How does a binder grip a surface that is both greasy and charged? The site here mixes isoleucine, leucine and proline with acidic and basic side chains, spread over helices, strands and loops. Covering the nonpolar parts can pay, but any charge buried along the way needs a partner to replace the water it loses.

The target is a DUF370 domain-containing protein from Eubacteriales, possibly just one domain of it, and the binder is a nanobody. All structures and outcomes here are computed from modelled interfaces, not measured.

Target sequence: MNIYFYKIKIVWVIDLYLHLGGDEIVNIKDIVAIMDIEKTTLSPLTREFLKMAEEEGFIKTIIDGEIPKSFIVAYKNGMQVIYLSPLSVTTLYRRYKKLEMLRRQAIG

Starting nanobody: QVQLVESGGGLVQAGGSLRLSCAASGFTSYIYNMRWYRQAPGKEREWVAAIMEIIGRTYYADSVKGRFTISRDNAKNTVYLQMNSLKPEDTAVYYCNVRAGSDTSPSQEYWGQGTQVTVSA

Folding the sequences together gives this model.
Amino acid sequence: MNIYFYKIKIVWVIDLYLHLGGDEIVNIKDIVAIMDIEKTTLSPLTREFLKMAEEEGFIKTIIDGEIPKSFIVAYKNGMQVIYLSPLSVTTLYRRYKKLEMLRRQAIG
Amino acid sequence: QVQLVESGGGLVQAGGSLRLSCAASGFTSYIYNMRWYRQAPGKEREWVAAIMEIIGRTYYADSVKGRFTISRDNAKNTVYLQMNSLKPEDTAVYYCNVRAGSDTSPSQEYWGQGTQVTVSA
């Protein structure tokens, strides 16, 4: 029995989660984009995107008593979810990059 | 000239109601969100309620949930704060806050002068 085949099959996929504020976390593998609401909604296209996403029921507001500063586009199990987070893009993106670096090192 | 004018403050007994208005005028840019803050004497200004214009969702501080309602008249660029079941702890100067910007201008934050709400025991 070749033990090398067993080592290949026991490769763990490391799940790393980004905290979006409140009690909400999301797996970093599911994140497509992290966007500043104020800056990106200066564009009518972004405003239309968010309005359509709200009408279609894709938006999840992270409840912690403040108006959102950022939105996160994610795909989970083939379904689009857009999170509205009270955290800044700067905070979220810095944390995301650290987690992504750790994931790449572990898979490496 | 960009202006925010609050109105509707006054003196009311505990358990009573007031409706605050904030009229926004002179804006040539997109208004992102409209918010209410309050500041009691000797305390930090605190957020009370907000409405996100793009999607129409409303947000409330825990201390006012179920008692206060924010709404907007889309035709008048006016935001309202309906305050029910008022308590002495709600006594404060209430401020309207607006963020507005455009494709060609950086967004800016605007504050009204405030309206006094006094709730007697």

Residues are numbered sequentially along each chain, not by an antibody scheme. Every mutation is in the binder, and each trial is compared with the current lead, initially the starting nanobody.

## Trial 1: R57K

Can lysine stand in for arginine in CDR2, with R57K?

Prediction: The variant ranks far lower. R57 forms a salt bridge with target E54 and hydrogen bonds to target T61 and the backbone of I59. With lysine, no reliable binding pose emerges, suggesting that positive charge alone is not enough here.

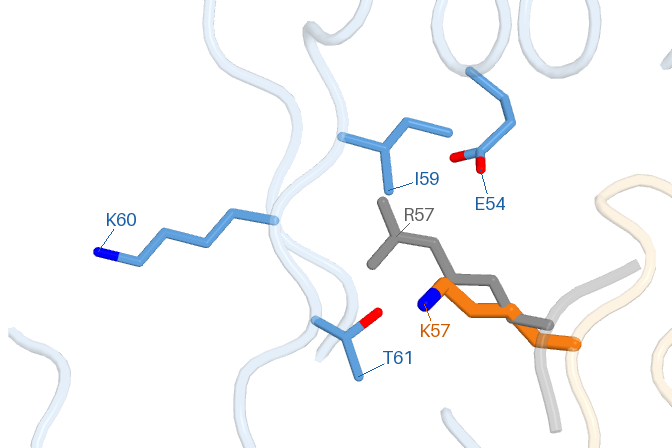
R57K near target E54, I59 and T61, with the old side chain gray, the new one orange and target residues blue. Here and below, any dashes link polar atoms that lie close in one sampled model; some don't hold up in repeat predictions, and the text doesn't count them.

## Trial 2: M52V

What happens when M52V shortens a nonpolar side chain in CDR2?

Prediction: Binding is expected to weaken greatly. M52 rests against target I37, whereas the valine variant cannot be placed with confidence. A short, branched side chain may lack methionine's reach and flexibility.

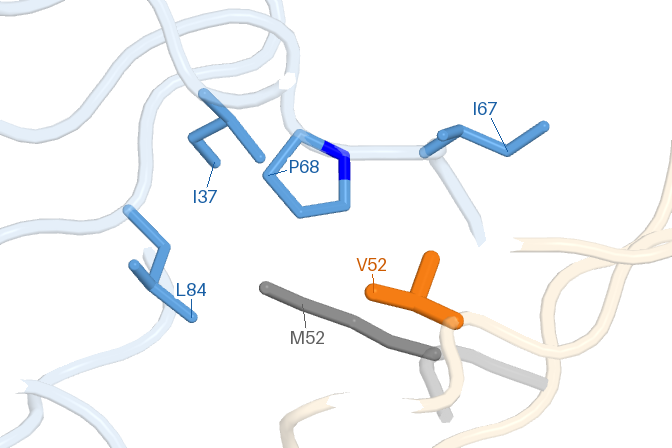
M52V near target I37, I67, P68 and L84.

## Trial 3: S105Y

What does an aromatic ring do in CDR3, with S105Y?

Prediction: The ranking is essentially unchanged, and the current lead stays. S105 only grazes target L42, and tyrosine finds no lasting partner. A few contacts elsewhere drop out, including binder Y59 with target T61. Position 105 seems peripheral.

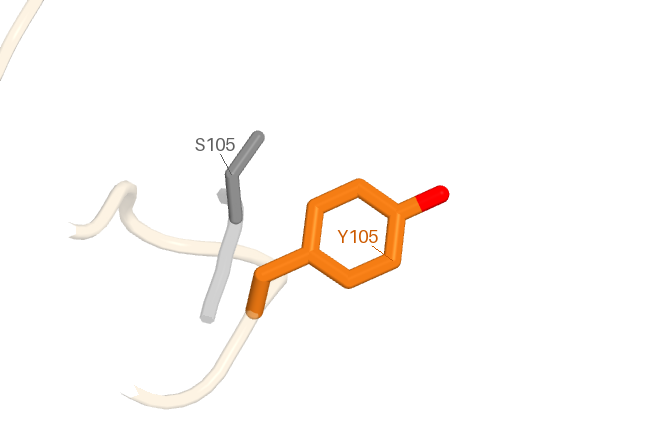
S105Y, with no target residue close enough to be drawn.

## Trial 4: Y30T+S105T

How does Y30T+S105T fare, placing threonine in both CDR1 and CDR3?

Prediction: The pair ranks lower. Y30 lies against target R47 and S105 skims target L42, but the variant's pose is uncertain. Losing the ring is a plausible cause, though the two mutations cannot be separated.

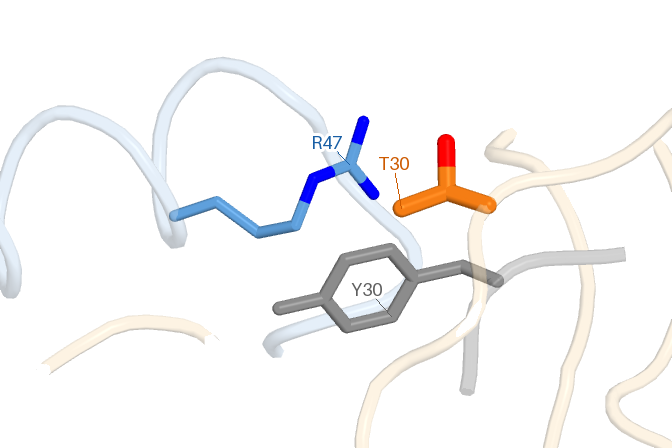
Y30T near target R47.

## Trial 5: Y59V

What follows when Y59V trades a CDR2 ring for a small branched group?

Prediction: It ranks about level and is not kept. Y59 covers target T61, I67 and P68, while valine meets target D64 in a shifted pose. Binder R35 gains contact with target I67 and a hydrogen bond to the backbone of target G65, perhaps offsetting the losses.

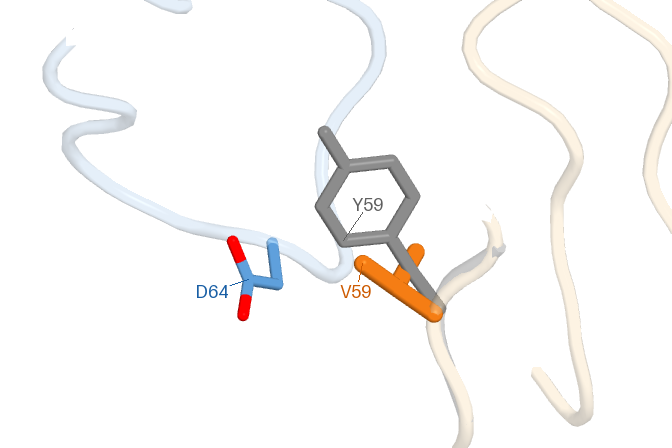
Y59V near target D64, with the old binder laid onto the new pose.

## Trial 6: I54V+Y59L

What do two smaller side chains do to CDR2 in I54V+Y59L?

Prediction: No clear change in binding is expected, so the current lead stands. Position 54 keeps target R47 and exchanges T41 for L50; position 59 retains only target P68. Meanwhile, binder R35 and W47 reach target I67, so neighbours may be taking over the tyrosine's work.

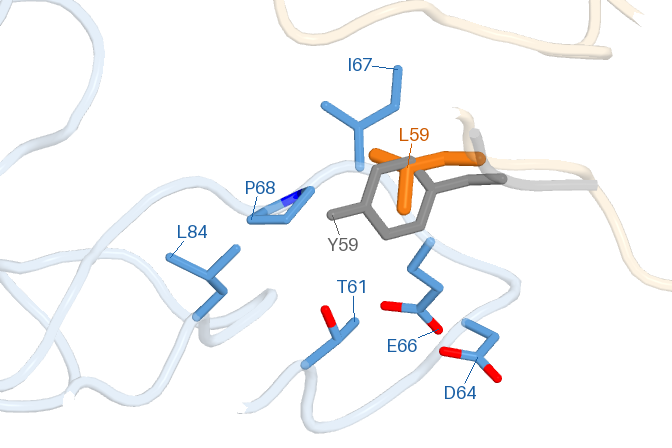
Y59L near target T61, I67 and P68.

## Trial 7: Y30E

How does a negative charge in CDR1, Y30E, affect the design?

Prediction: The mutation is predicted to weaken binding. Glutamate could in principle pair with target R47, which Y30 touches, yet no dependable pose results. The arginine may be better served by a flat ring than by an opposite charge.

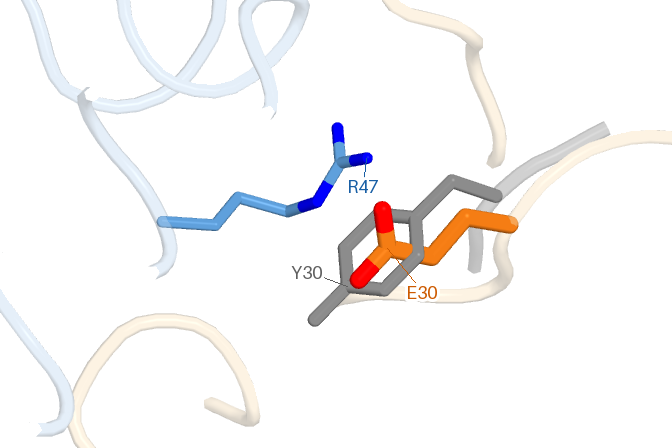
Y30E near target R47, with the variant laid onto the earlier design's pose.

## Trial 8: Y30R

And a positive charge at the same place, Y30R?

Prediction: This design ranks far lower. The ring that meets target R47 is gone, and the complex has no well-defined arrangement. Repulsion between the arginines may add to the cost of removing it.

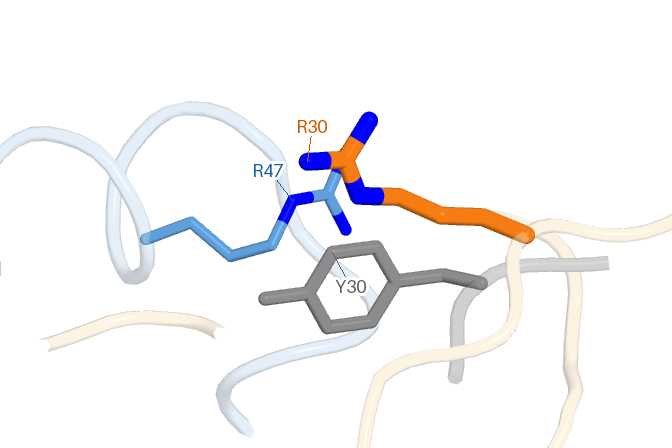
Y30R near target R47.

## Trial 9: N33Y+R57H

What comes of N33Y+R57H, which puts rings into CDR1 and CDR2?

Prediction: The pair is predicted to strengthen binding and becomes the current lead. Y33 keeps asparagine's contact with target I67 and adds a hydrogen bond to the backbone of target P68. H57 hydrogen-bonds to target E54, giving up arginine's salt bridge and its links to target I59 and T61.

Binder R35 and W47 also close in on target I67. A snugger fit around this loop may outweigh the losses, but neither mutation can take the credit alone.

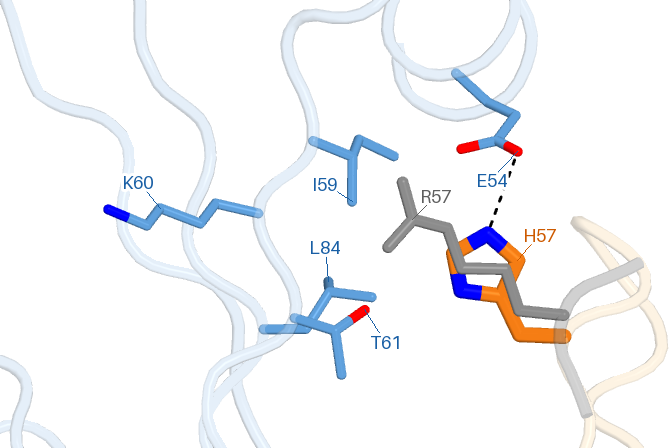
R57H near target E54, I59 and T61.

## Trial 10: Y32H

What does a smaller, more polar ring do in CDR1, with Y32H?

Prediction: It ranks higher and is carried into the current lead. Histidine still touches target E38 and L42, but lacks tyrosine's hydrogen bond to the E38 backbone. Binder M52 moves from target I37 to P68, and binder I54 leaves target T41. These contacts do not readily explain the gain.

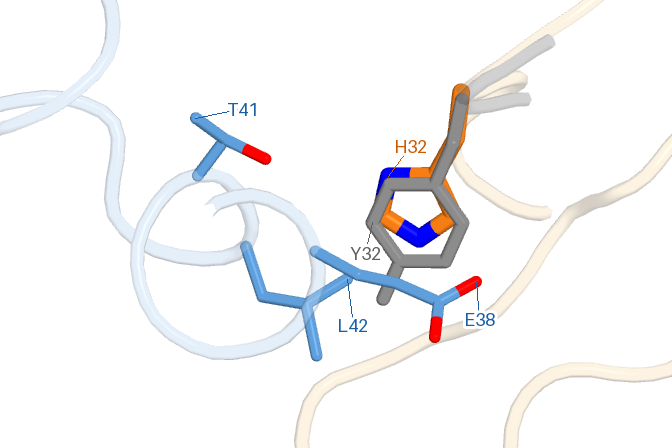
Y32H near target E38, T41 and L42.

## Trial 11: Y59V

How does Y59V behave on this new background?

Prediction: Again the ranking holds about steady, and Y59 stays. Valine touches target E66 instead of P68. Binder M52 regains target I37, while binder Y33 loses its hydrogen bond to target P68. The interface appears able to rearrange around position 59 at little net cost.

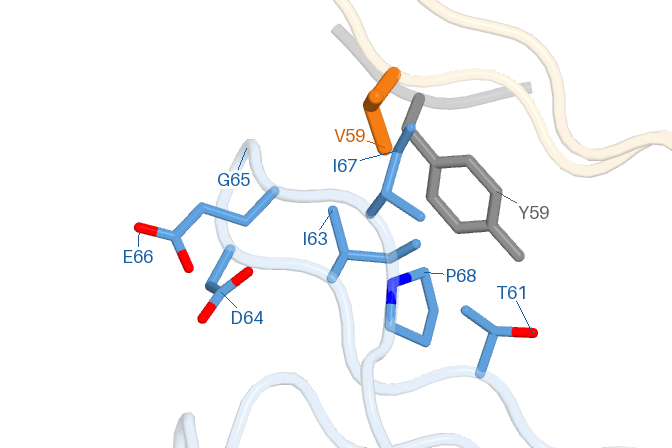
Y59V near target E66, I67 and P68.

## Trial 12: I54L+R99K

What is the effect of I54L+R99K, conservative swaps in CDR2 and CDR3?

Prediction: Modelled binding is much the same, and neither is adopted. Leucine keeps target R47 and K51 and adds L50, while binder I55 loses target L50 and I59. K99 preserves arginine's salt bridge with target E38, suggesting that either cation serves there.

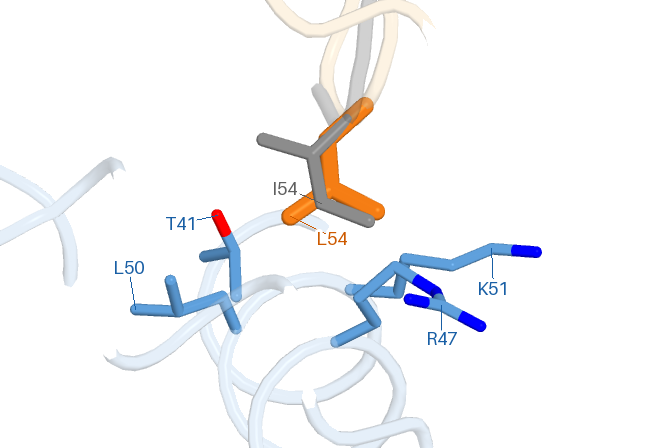
I54L near target R47, L50 and K51.

## Trial 13: I54Y

What happens when I54Y brings an aromatic side chain to this part of CDR2?

Prediction: The design ranks lower. Tyrosine keeps target R47, leaves K51 and spreads over I37, T41 and L50. However, binder I55 loses target I59, and binder Y60 loses a backbone hydrogen bond with target D64. Both losses also occur in the neutral trial 12, so they cannot be the whole explanation; the ring may simply fit awkwardly.

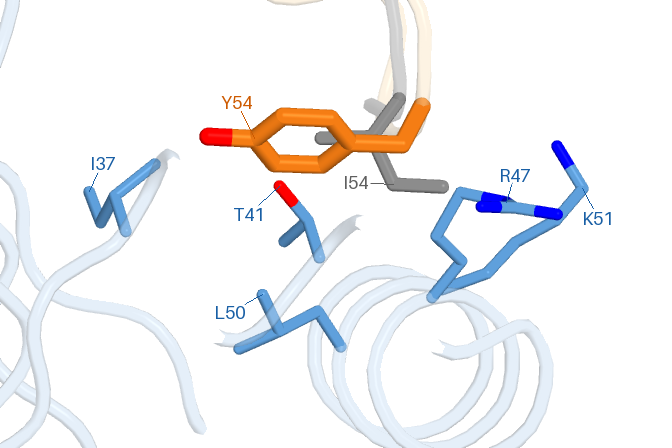
I54Y near target I37, T41, R47, L50 and K51.

## Trial 14: Y30F+I55L

What about Y30F+I55L, removing a hydroxyl in CDR1 and moving a branch in CDR2?

Prediction: The pair ranks alongside the current lead without replacing it. Phenylalanine still lies against target R47, suggesting that the ring matters more than the hydroxyl. Leucine keeps target L50 and E54 and trades I59 for K51.

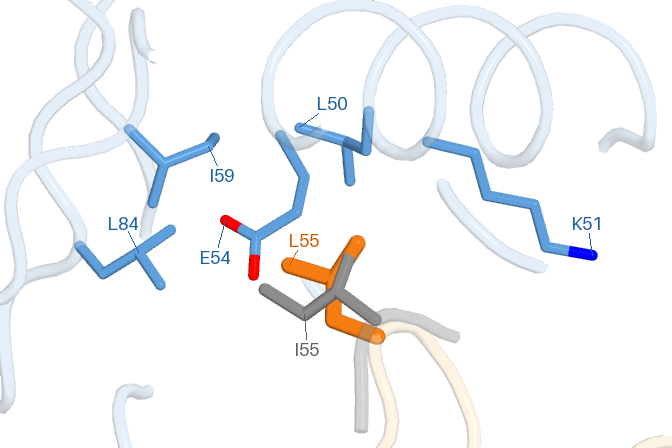
I55L near target L50, K51, E54 and I59.

## Trial 15: R35K

What does exchanging one cation for another do in CDR1, with R35K?

Prediction: Binding is predicted to strengthen, and this becomes the current lead. Both side chains touch target I67, and elsewhere binder S107 loses its hydrogen bond to target E38. The slimmer lysine might sit more easily beside a nonpolar residue, but the contacts reveal no clear reason.

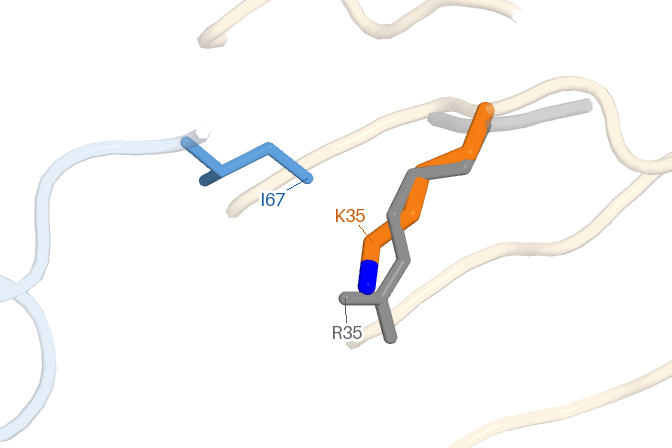
R35K near target I67.

## Trial 16: M52I+H57K

How does CDR2 respond to M52I+H57K?

Prediction: The ranking falls sharply. Isoleucine keeps target P68 but loses methionine's contact with I37. Lysine replaces histidine's hydrogen bond to target E54 with a salt bridge, and binder I55 slips off target L50 and I59. Either mutation could be responsible, since valine at 52 and lysine at 57 each ranked far lower alone.

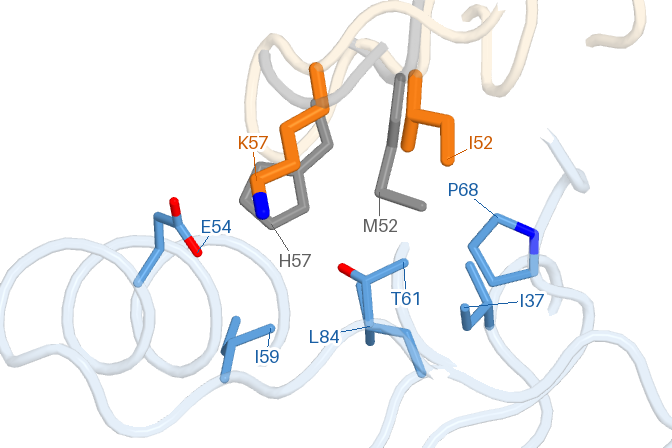
M52I+H57K near target I37, E54, I59 and P68.

## Trial 17: Y33S

What if Y33S keeps a hydroxyl in CDR1 but removes the ring?

Prediction: A large weakening of binding is expected. Y33 touches target I67 and hydrogen-bonds to the P68 backbone, whereas serine makes no persistent contact. Binder K65 also loses its salt bridge with target D64. Serine is probably too short to span the gap, which supports a role for Y33 without isolating its share in trial 9.

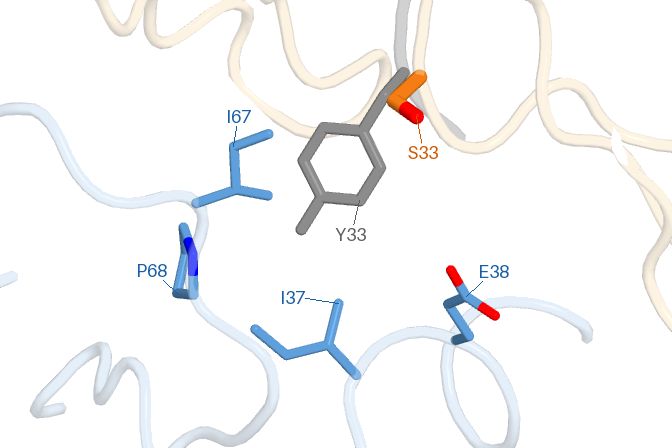
Y33S near target I37, E38, I67 and P68.

## What this target wants

The best design carries Y32H+N33Y+R35K+R57H. It ranks far higher than the start, and its interface is predicted with moderate confidence.

Final nanobody: QVQLVESGGGLVQAGGSLRLSCAASGFTSYIHYMKWYRQAPGKEREWVAAIMEIIGHTYYADSVKGRFTISRDNAKNTVYLQMNSLKPEDTAVYYCNVRAGSDTSPSQEYWGQGTQVTVSA

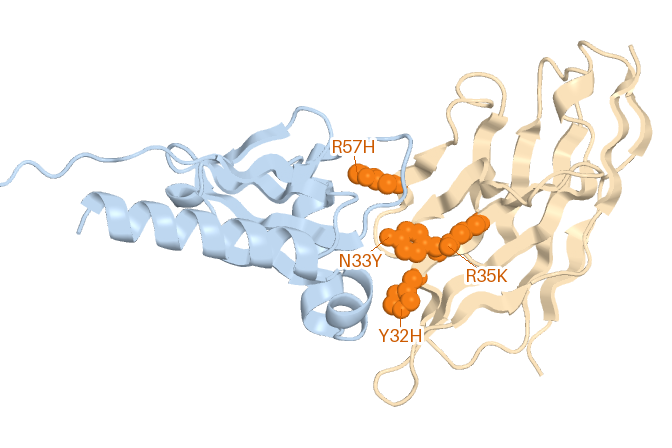
The final complex, with the target pale blue, the binder pale orange and side chains that differ from the start as orange spheres.

The predictions favor surrounding the target's I67–P68 loop. Binder Y33, K35, W47 and A50 gather around I67, and Y33 also hydrogen-bonds to the P68 backbone. A long, flexible methionine at binder position 52 spans target I37 and P68.

Along the target's helices, they favor an aromatic ring at binder position 30 against R47, and modest aliphatic side chains at 54 and 55 against R47, L50, K51 and E54. The target's acidic residues take polar partners: binder H32 and a cation at 99 meet E38, binder H57 meets E54, and binder K65 meets D64. Binder positions 59 and 105 tolerate change, though with no predicted gain.

The predictions argue against a charge at binder position 30, serine at 33, valine and possibly isoleucine at 52, tyrosine at 54 and lysine at 57. Even a conservative swap depends on its setting: arginine to lysine ranks higher at 35 and far lower at 57.